# Side-chain replacements in a minibinder against ArsN2

The target was the arsenic resistance N-acetyltransferase ArsN2 from Burkholderiaceae.

Target sequence: MKTRTARAEDYSLIQALLIASELPVEDLPENAPIRFLIVEYPGAQFGGCIGLEVHGRDGLVRSLAVQSNLRAYGAGKTLVDAVQRLAATEGIERLWLLTTTASAFFLQAGYEIADRATAPELIRRSLQFASICPASAICMTRTLRPPSGDAA

Starting binder sequence: MVEVFKSKGYYLLIFKLPKGSEFLKELEEYENNLVKLVAVALKYGAKEIFIFKGVSEEKLEEIIKEFGDRIKVTKLRSKSGNVYDLVRIEAQ

The two are predicted to dock like this:
Amino acid sequence: MKTRTARAEDYSLIQALLIASELPVEDLPENAPIRFLIVEYPGAQFGGCIGLEVHGRDGLVRSLAVQSNLRAYGAGKTLVDAVQRLAATEGIERLWLLTTTASAFFLQAGYEIADRATAPELIRRSLQFASICPASAICMTRTLRPPSGDAA
Amino acid sequence: MVEVFKSKGYYLLIFKLPKGSEFLKELEEYENNLVKLVAVALKYGAKEIFIFKGVSEEKLEEIIKEFGDRIKVTKLRSKSGNVYDLVRIEAQ
């Protein structure tokens, strides 16, 4: 499986997969500040997506959806690993997310549960945090390391 | 334009319609007739139609038989056996 940046022609597939997965789509219209990554199976078959909102040195991970009803182990992890690499290239130091159904998956991926109110202001002002995700969603976070001084 | 249509039998997401189309009233007439729902969407200029929350292989075969080379059908997500949870229909 390989990941790539979403193109304009992938947008309808992303939207359809999110709706079919009962995930929010109302904040995806044109000019949304969301970077999408796609995972593809051999033969360029669409396997899933993940979104990243950049909020200064913080990132909001969102809209993780994979082709399988049983959450394919390889595709989900592949997408999370890819979005963390993208976040690092954007200078992001910490990732945040809200989830109702996937907290066990993200715990295994190295995320920890956090109080939603402790998120940075830009994250708290995002549409996902402020209005779209239910109050019952579990807030999770992971600290990324900035590039080390010996790598600069 | 994107329109979400929900009926008793089917859930459709329809892309690239003309602005101001009133096709939704016509769709409501075809409660459980997927072939007619697709026909109405194509009539009003839909470029892409996604069918989700369950559609059988037999229903997809009916659609393929009715529209032939006018459409391309892609099965994007399986639910169980010969039932699909997400299918893309592209106008050709």
């Amino acid at each position: 499986m390989k990941t790539r940046t979403a193109r304009a022609e992938d947008y309808s597939l992303i939207q359809a997969l999110l709706i079919a997965s009962e995930l929010p789509v109302e904040d995806l219209p044109e000019n949304a500040p969301i970077r999408f990554l796609i995972v593809e199976y051999p033969g360029a078959q669409f396997g899933g997506c993940i979104g990243l909102e950049v909020h200064g040195r913080d990132g909001l991970v969102r809209s993780l959806a994979v082709q399988s009803n049983l959450r394919a182990y390889g595709a989900g992890k592949t997408l999370v690993d890819a979005v963390q690499r993208l976040a690092a290239t954007e200078g992001i130091e910490r990732l945040w997310l809200l989830t109702t159904t996937a907290s066990a998956f993200f715990l295994q991926a190295g995320y920890e549960i956090a109080d939603r109110a402790t998120a940075p202001e830009l994250i708290r002002r995002s549409l996902q945090f402020a209005s779209i995700c239910p109050a019952s969603a579990i807030c999770m976070t992971r600290t990324l390391r900035p590039p080390s001084g010996d790598a600069a | 334009m994107v329109e979400v249509f929900k009926s008793k039998g089917y859930y459709l997401l329809i892309f690239k319609l003309p602005k101001g189309s009133e096709f939704l009233k016509e769709l409501e007439e075809y409660e459980n007739n997927l072939v007619k729902l697709v026909a109405v969407a194509l009539k009003y200029g839909a470029k892409e139609i996604f069918i989700f929350k369950g559609v059988s292989e037999e229903k997809l075969e009916e659609i393929i038989k009715e529209f032939g080379d006018r459409i391309k059908v892609t099965k994007l997500r399986s639910k169980s056996g010969n039932v699909y949870d997400l299918v893309r229909i592209e106008a050709q």

All structures and effects on binding described here came from computation rather than measurement.

## V2L, L13I and R77W

With V2L, L13I and R77W, predicted affinity was higher than for the starting binder. On binder strand 4, Arg77 had hydrogen-bonded to target Ala20 and Ser21; Trp77 instead lay against target Leu17 and hydrogen-bonded to Gln67 and the Phe46 backbone. Leu2 on strand 1 reached target Ile19, while Ile13 on strand 2 preserved contacts with target Ala16 and Ile19. The indole, both a broad nonpolar surface and a hydrogen-bond donor, may have helped, but its effect was not isolated. This design became the current lead.

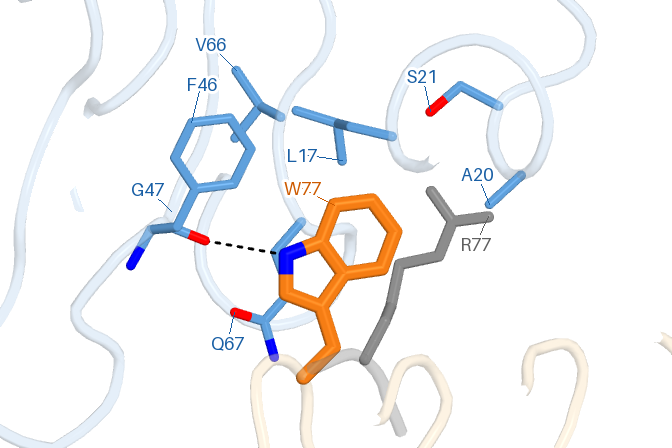
R77W is shown with target Leu17, Ala20, Ser21, Phe46 and Gln67, the old side chain in gray, the new in orange and target residues in blue. In every panel, a dashed line is a polar contact in that particular model; the description keeps to bonds found in a majority of the models.

## E48S, W77F and R88W

Together, E48S, W77F and R88W were predicted to destabilize the complex greatly. Ser48 on binder strand 3 lost glutamate's hydrogen bond to target Ser12, and Phe77 kept neither of tryptophan's hydrogen bonds. Trp88 on strand 5 gained packing against target Leu13, apparently too little to compensate.

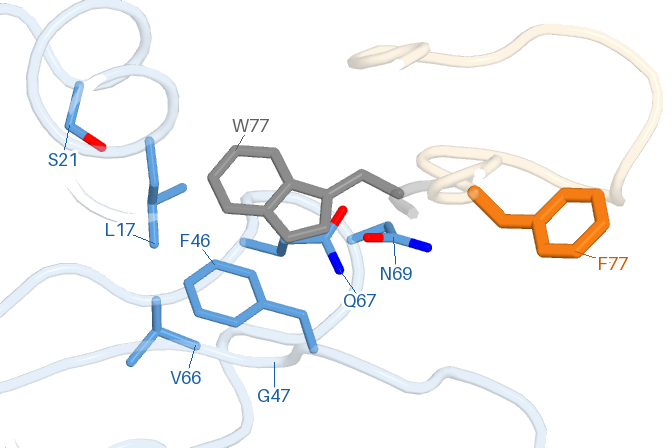
W77F is shown near target Leu17, Phe46, Gln67 and Asn69.

## F15Y, F50Q and L76Q

The design carrying F15Y, F50Q and L76Q was expected to be a much weaker binder than the current lead. It could not be placed reliably on the target. In the lead, Phe15 on strand 2 covered target Ser12 and Gln15, Phe50 on strand 3 covered Ser12, Leu13 and Ala16, and Leu76 on strand 4 made only light contact. Making all three more polar probably undermined packing against the target helix.

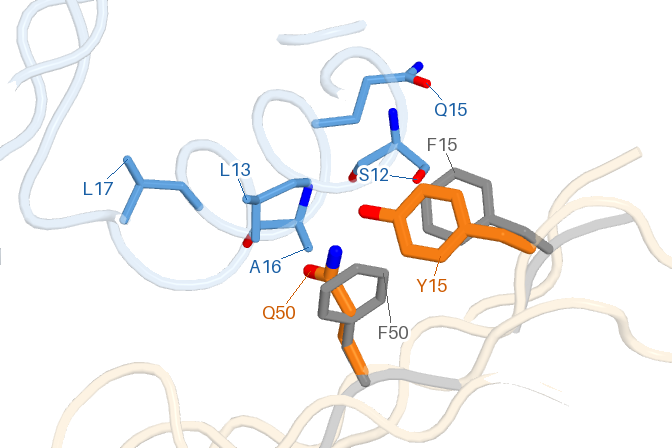
F15Y and F50Q are overlaid on the lead's pose beside target Ser12, Leu13, Gln15 and Ala16.

## I13D

The single replacement I13D left predicted affinity far lower, with no dependable binding arrangement. Binder Ile13 had rested on target Ala16 and Ile19, nonpolar neighbors that presumably could not repay the cost of stripping water from a carboxylate.

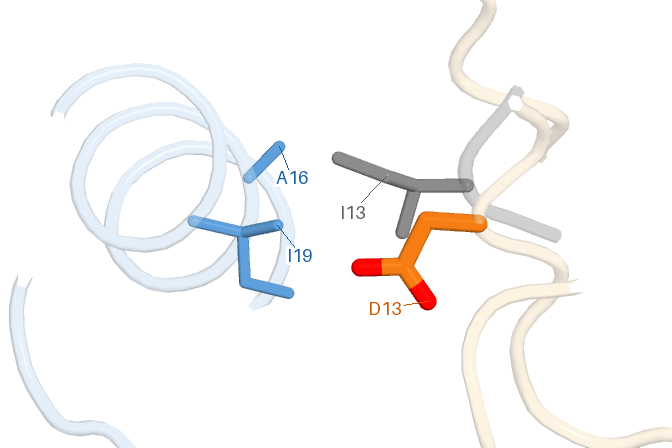
I13D is shown with target Ala16 and Ile19.

## W77E and V83P

Pairing W77E with V83P was predicted to destabilize the complex severely, and the binder's placement became uncertain. Glutamate removed the ring that had met target Leu17 and Gln67. Binder Val83 lay in a loop without lasting target contact, but proline might have distorted the backbone, so either replacement could have contributed.

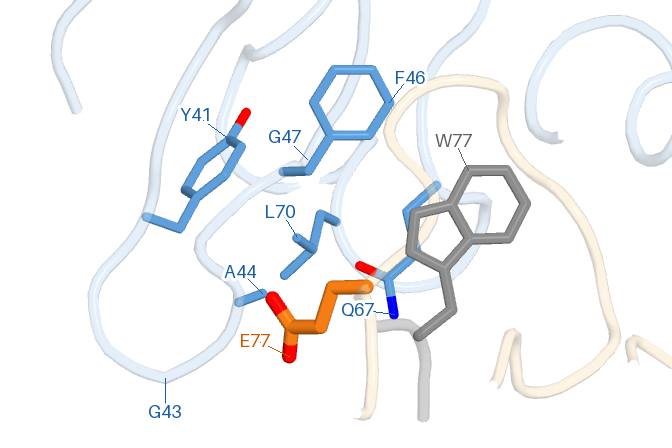
W77E is overlaid on the lead's pose near target Tyr41, Phe46 and Gln67.

## L2V and F52V

Combining the reversion L2V with F52V gave a design expected to be a stronger binder. Val52, in a binder loop, touched target Ala20 as phenylalanine had, while Val2 largely withdrew from target Ile19. Elsewhere, binder Phe15 reached target Ala16, Trp77 traded target Leu17 for Tyr41, and Leu76 formed a backbone-to-backbone hydrogen bond with target Phe46. The smaller side chains may have let the sheet settle more favorably. Both replacements entered the current lead.

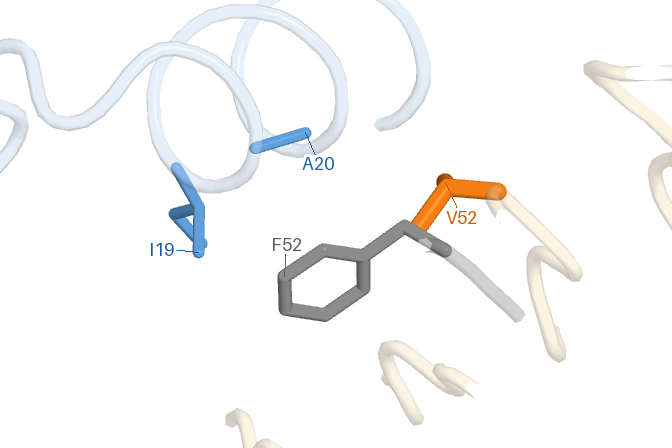
F52V is shown beside target Ile19 and Ala20.

## F15W and F50Y

Predicted affinity was much lower with F15W and F50Y. Binder Tyr50 retained its predecessor's packing and added a hydrogen bond to target Ser12, but Trp15 lost target Ala16. The binder's backbone bonds to target Phe46 and Gln45 also disappeared, suggesting that the larger rings disturbed the fit around strand 4.

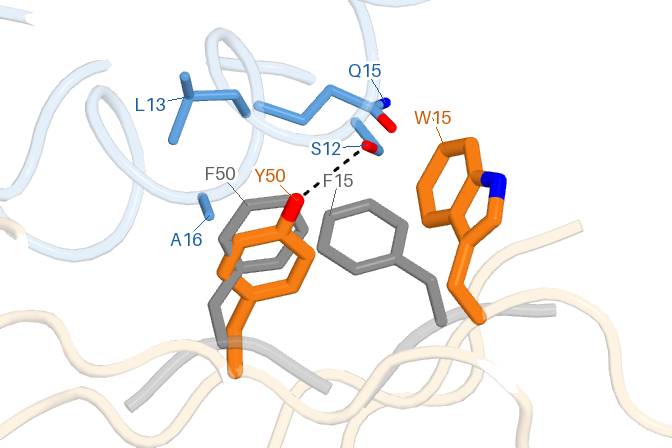
F50Y and F15W are shown with target Ser12, Leu13, Gln15 and Ala16.

## V2L and Y11R

The replacements V2L and Y11R were predicted to destabilize the complex. Tyr11 on binder strand 2 had grazed target Ile19 and Ala20; Arg11 grazed only Ile19, and Leu2 also stayed peripheral. The binder shifted and lost its backbone bond to target Phe46, which may have mattered more than these light contacts.

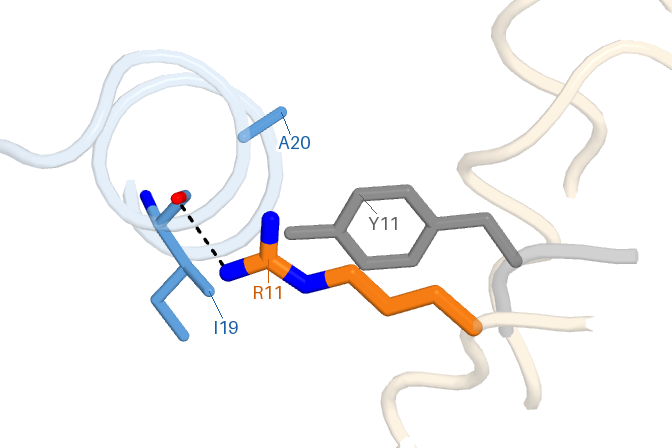
Y11R is shown near target Ile19 and Ala20.

## Y11F, I13S and L86I

A far weaker binder was expected from Y11F, I13S and L86I. Binder Phe11 made no lasting contact, and Ser13 only brushed target Ile19. On strand 5, Leu86 had met target Leu13 and Phe46, whereas Ile86 met Ala16, Leu17 and Ala20 in a shifted complex. The loss of nonpolar packing at position 13 echoed I13D, though it was not isolated here.

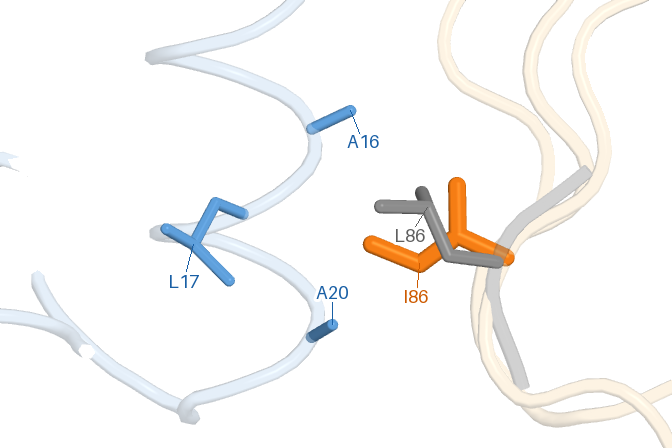
L86I is shown with target Ala16, Leu17 and Ala20, with the lead overlaid on the new pose.

## L76F

With L76F, predicted affinity was essentially unchanged. Binder Phe76 kept the contact with target Leu13 and packed against Phe46, but the backbone bonds to target Phe46 and Gln45 were lost. New contacts, including those of binder Val4 and Tyr11 with target Ile19, appeared to balance the losses. The current lead retained leucine.

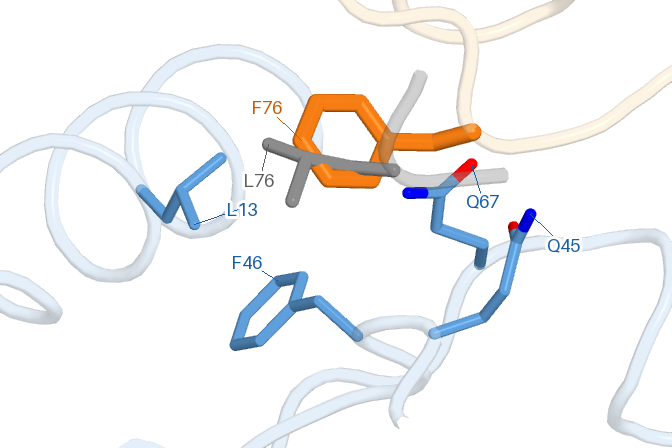
L76F is shown among target Leu13, Gln45, Phe46 and Gln67.

## F50V

On its own, F50V was expected to make a weaker binder. Valine still touched target Leu13 and Ala16 but no longer reached Ser12, and the backbone bond to target Phe46 was lost. The phenyl ring seemed to fill this site more completely.

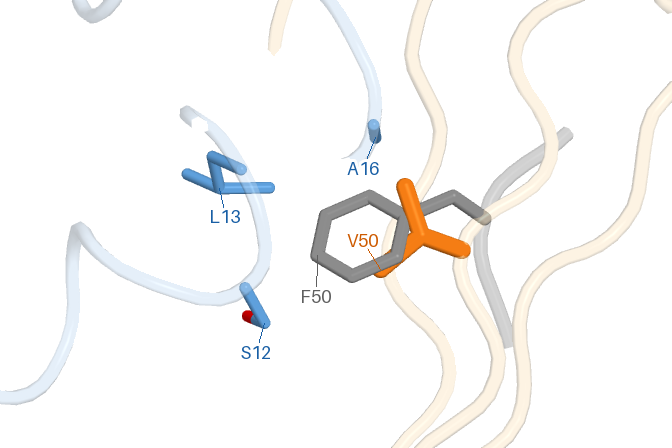
F50V is shown against target Ser12, Leu13 and Ala16.

## V4T, F15L and R88Y

Introducing V4T, F15L and R88Y was predicted to destabilize the complex markedly. Binder Leu15 held target Ser12 but gave up Gln15 and Ala16. Thr4 on strand 1 skimmed target Ile19, as valine had, and Tyr88 lost arginine's faint contact with target Glu9. The binder shifted, plausibly in part because leucine covered less of the helix.

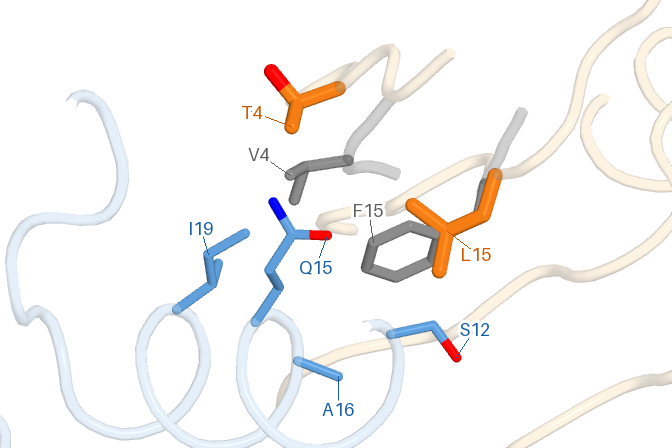
F15L and V4T are shown with target Ser12, Gln15, Ala16 and Ile19.

## K79S

The loop replacement K79S was predicted to stabilize the complex and was carried into the current lead. Binder Lys79 had leaned on target Asn69, whereas serine had no persistent partner. The contacts did not explain the gain.

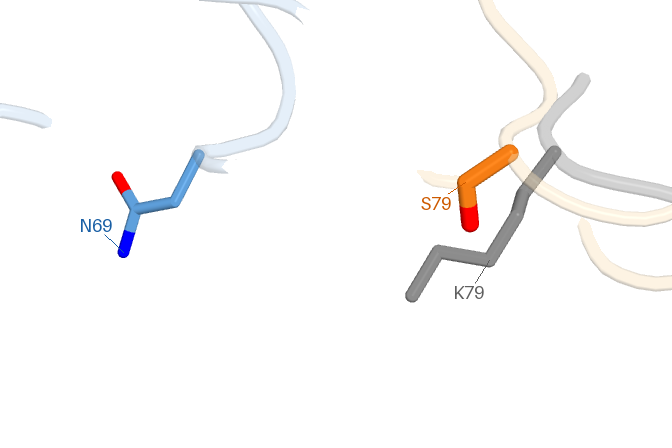
K79S is shown beside target Asn69.

## F50W and L86I

For F50W with L86I, predicted affinity was far lower. Binder Trp50 contacted the same residues as phenylalanine, but Ile86 left target Leu13 and Phe46 for Gln67, and the backbone bonds to target Phe46 and Gln45 were lost. Extra bulk at position 50, altered branching at 86, or both may have displaced strand 4.

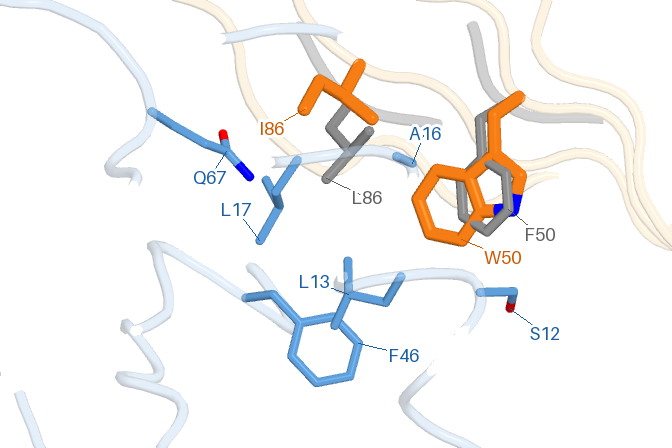
F50W and L86I are shown with target Ser12, Leu13, Ala16, Phe46 and Gln67.

## F15A and L86E

The design with F15A and L86E was expected to be a much weaker binder, and no reliable complex emerged. Alanine removed the ring covering the target helix, while glutamate put a charge where leucine had met target Leu13 and Phe46. Either could have disrupted the interface.

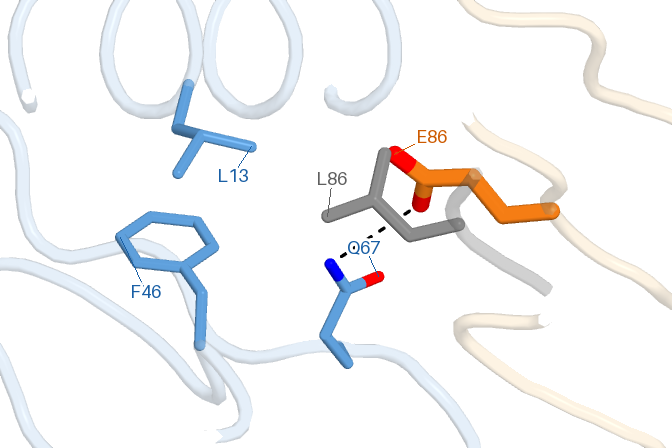
L86E is shown near target Leu13, Phe46 and Gln67.

## L13I, F52V, R77W and K79S together

The best design carried L13I, F52V, R77W and K79S. Its predicted affinity was far higher than that of the starting binder, and its interface was modelled with confidence.

Final binder sequence: MVEVFKSKGYYLIIFKLPKGSEFLKELEEYENNLVKLVAVALKYGAKEIFIVKGVSEEKLEEIIKEFGDRIKVTKLWSSSGNVYDLVRIEAQ

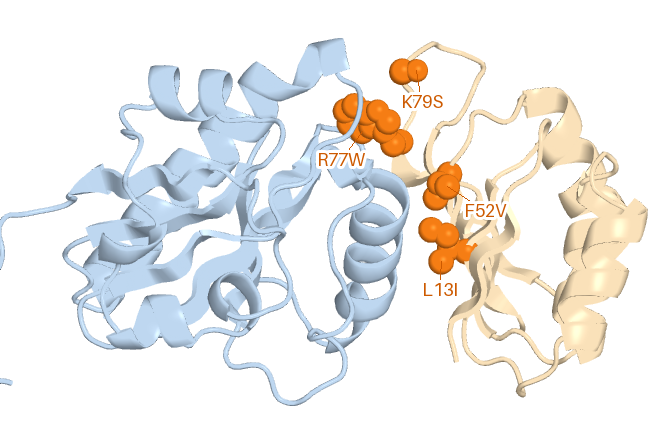
The whole complex is shown with the target in pale blue, the binder in pale orange and the L13I, F52V, R77W and K79S side chains as orange spheres.

The predictions favored a largely nonpolar binder sheet against the target helix from Ser12 to Ala20, with isoleucine at binder position 13, phenylalanines at 15 and 50, and Glu48 hydrogen-bonding to target Ser12. Valine sufficed at loop position 52. Alongside, they favored Leu86 against target Leu13 and Phe46, leucine or phenylalanine at 76, Trp77 against target Tyr41, Gln45 and Gln67, and serine over lysine at 79.

They argued against charge at binder position 13 and valine at 50. On evidence from combined replacements only, they also disfavored acidic residues at 77 or 86, isoleucine at 86, larger rings at 15 or 50, and smaller side chains at 15. Designs with lower predicted affinity often lost the backbone bond between binder Leu76 and target Phe46, so it appeared worth preserving unless new contacts made up for it.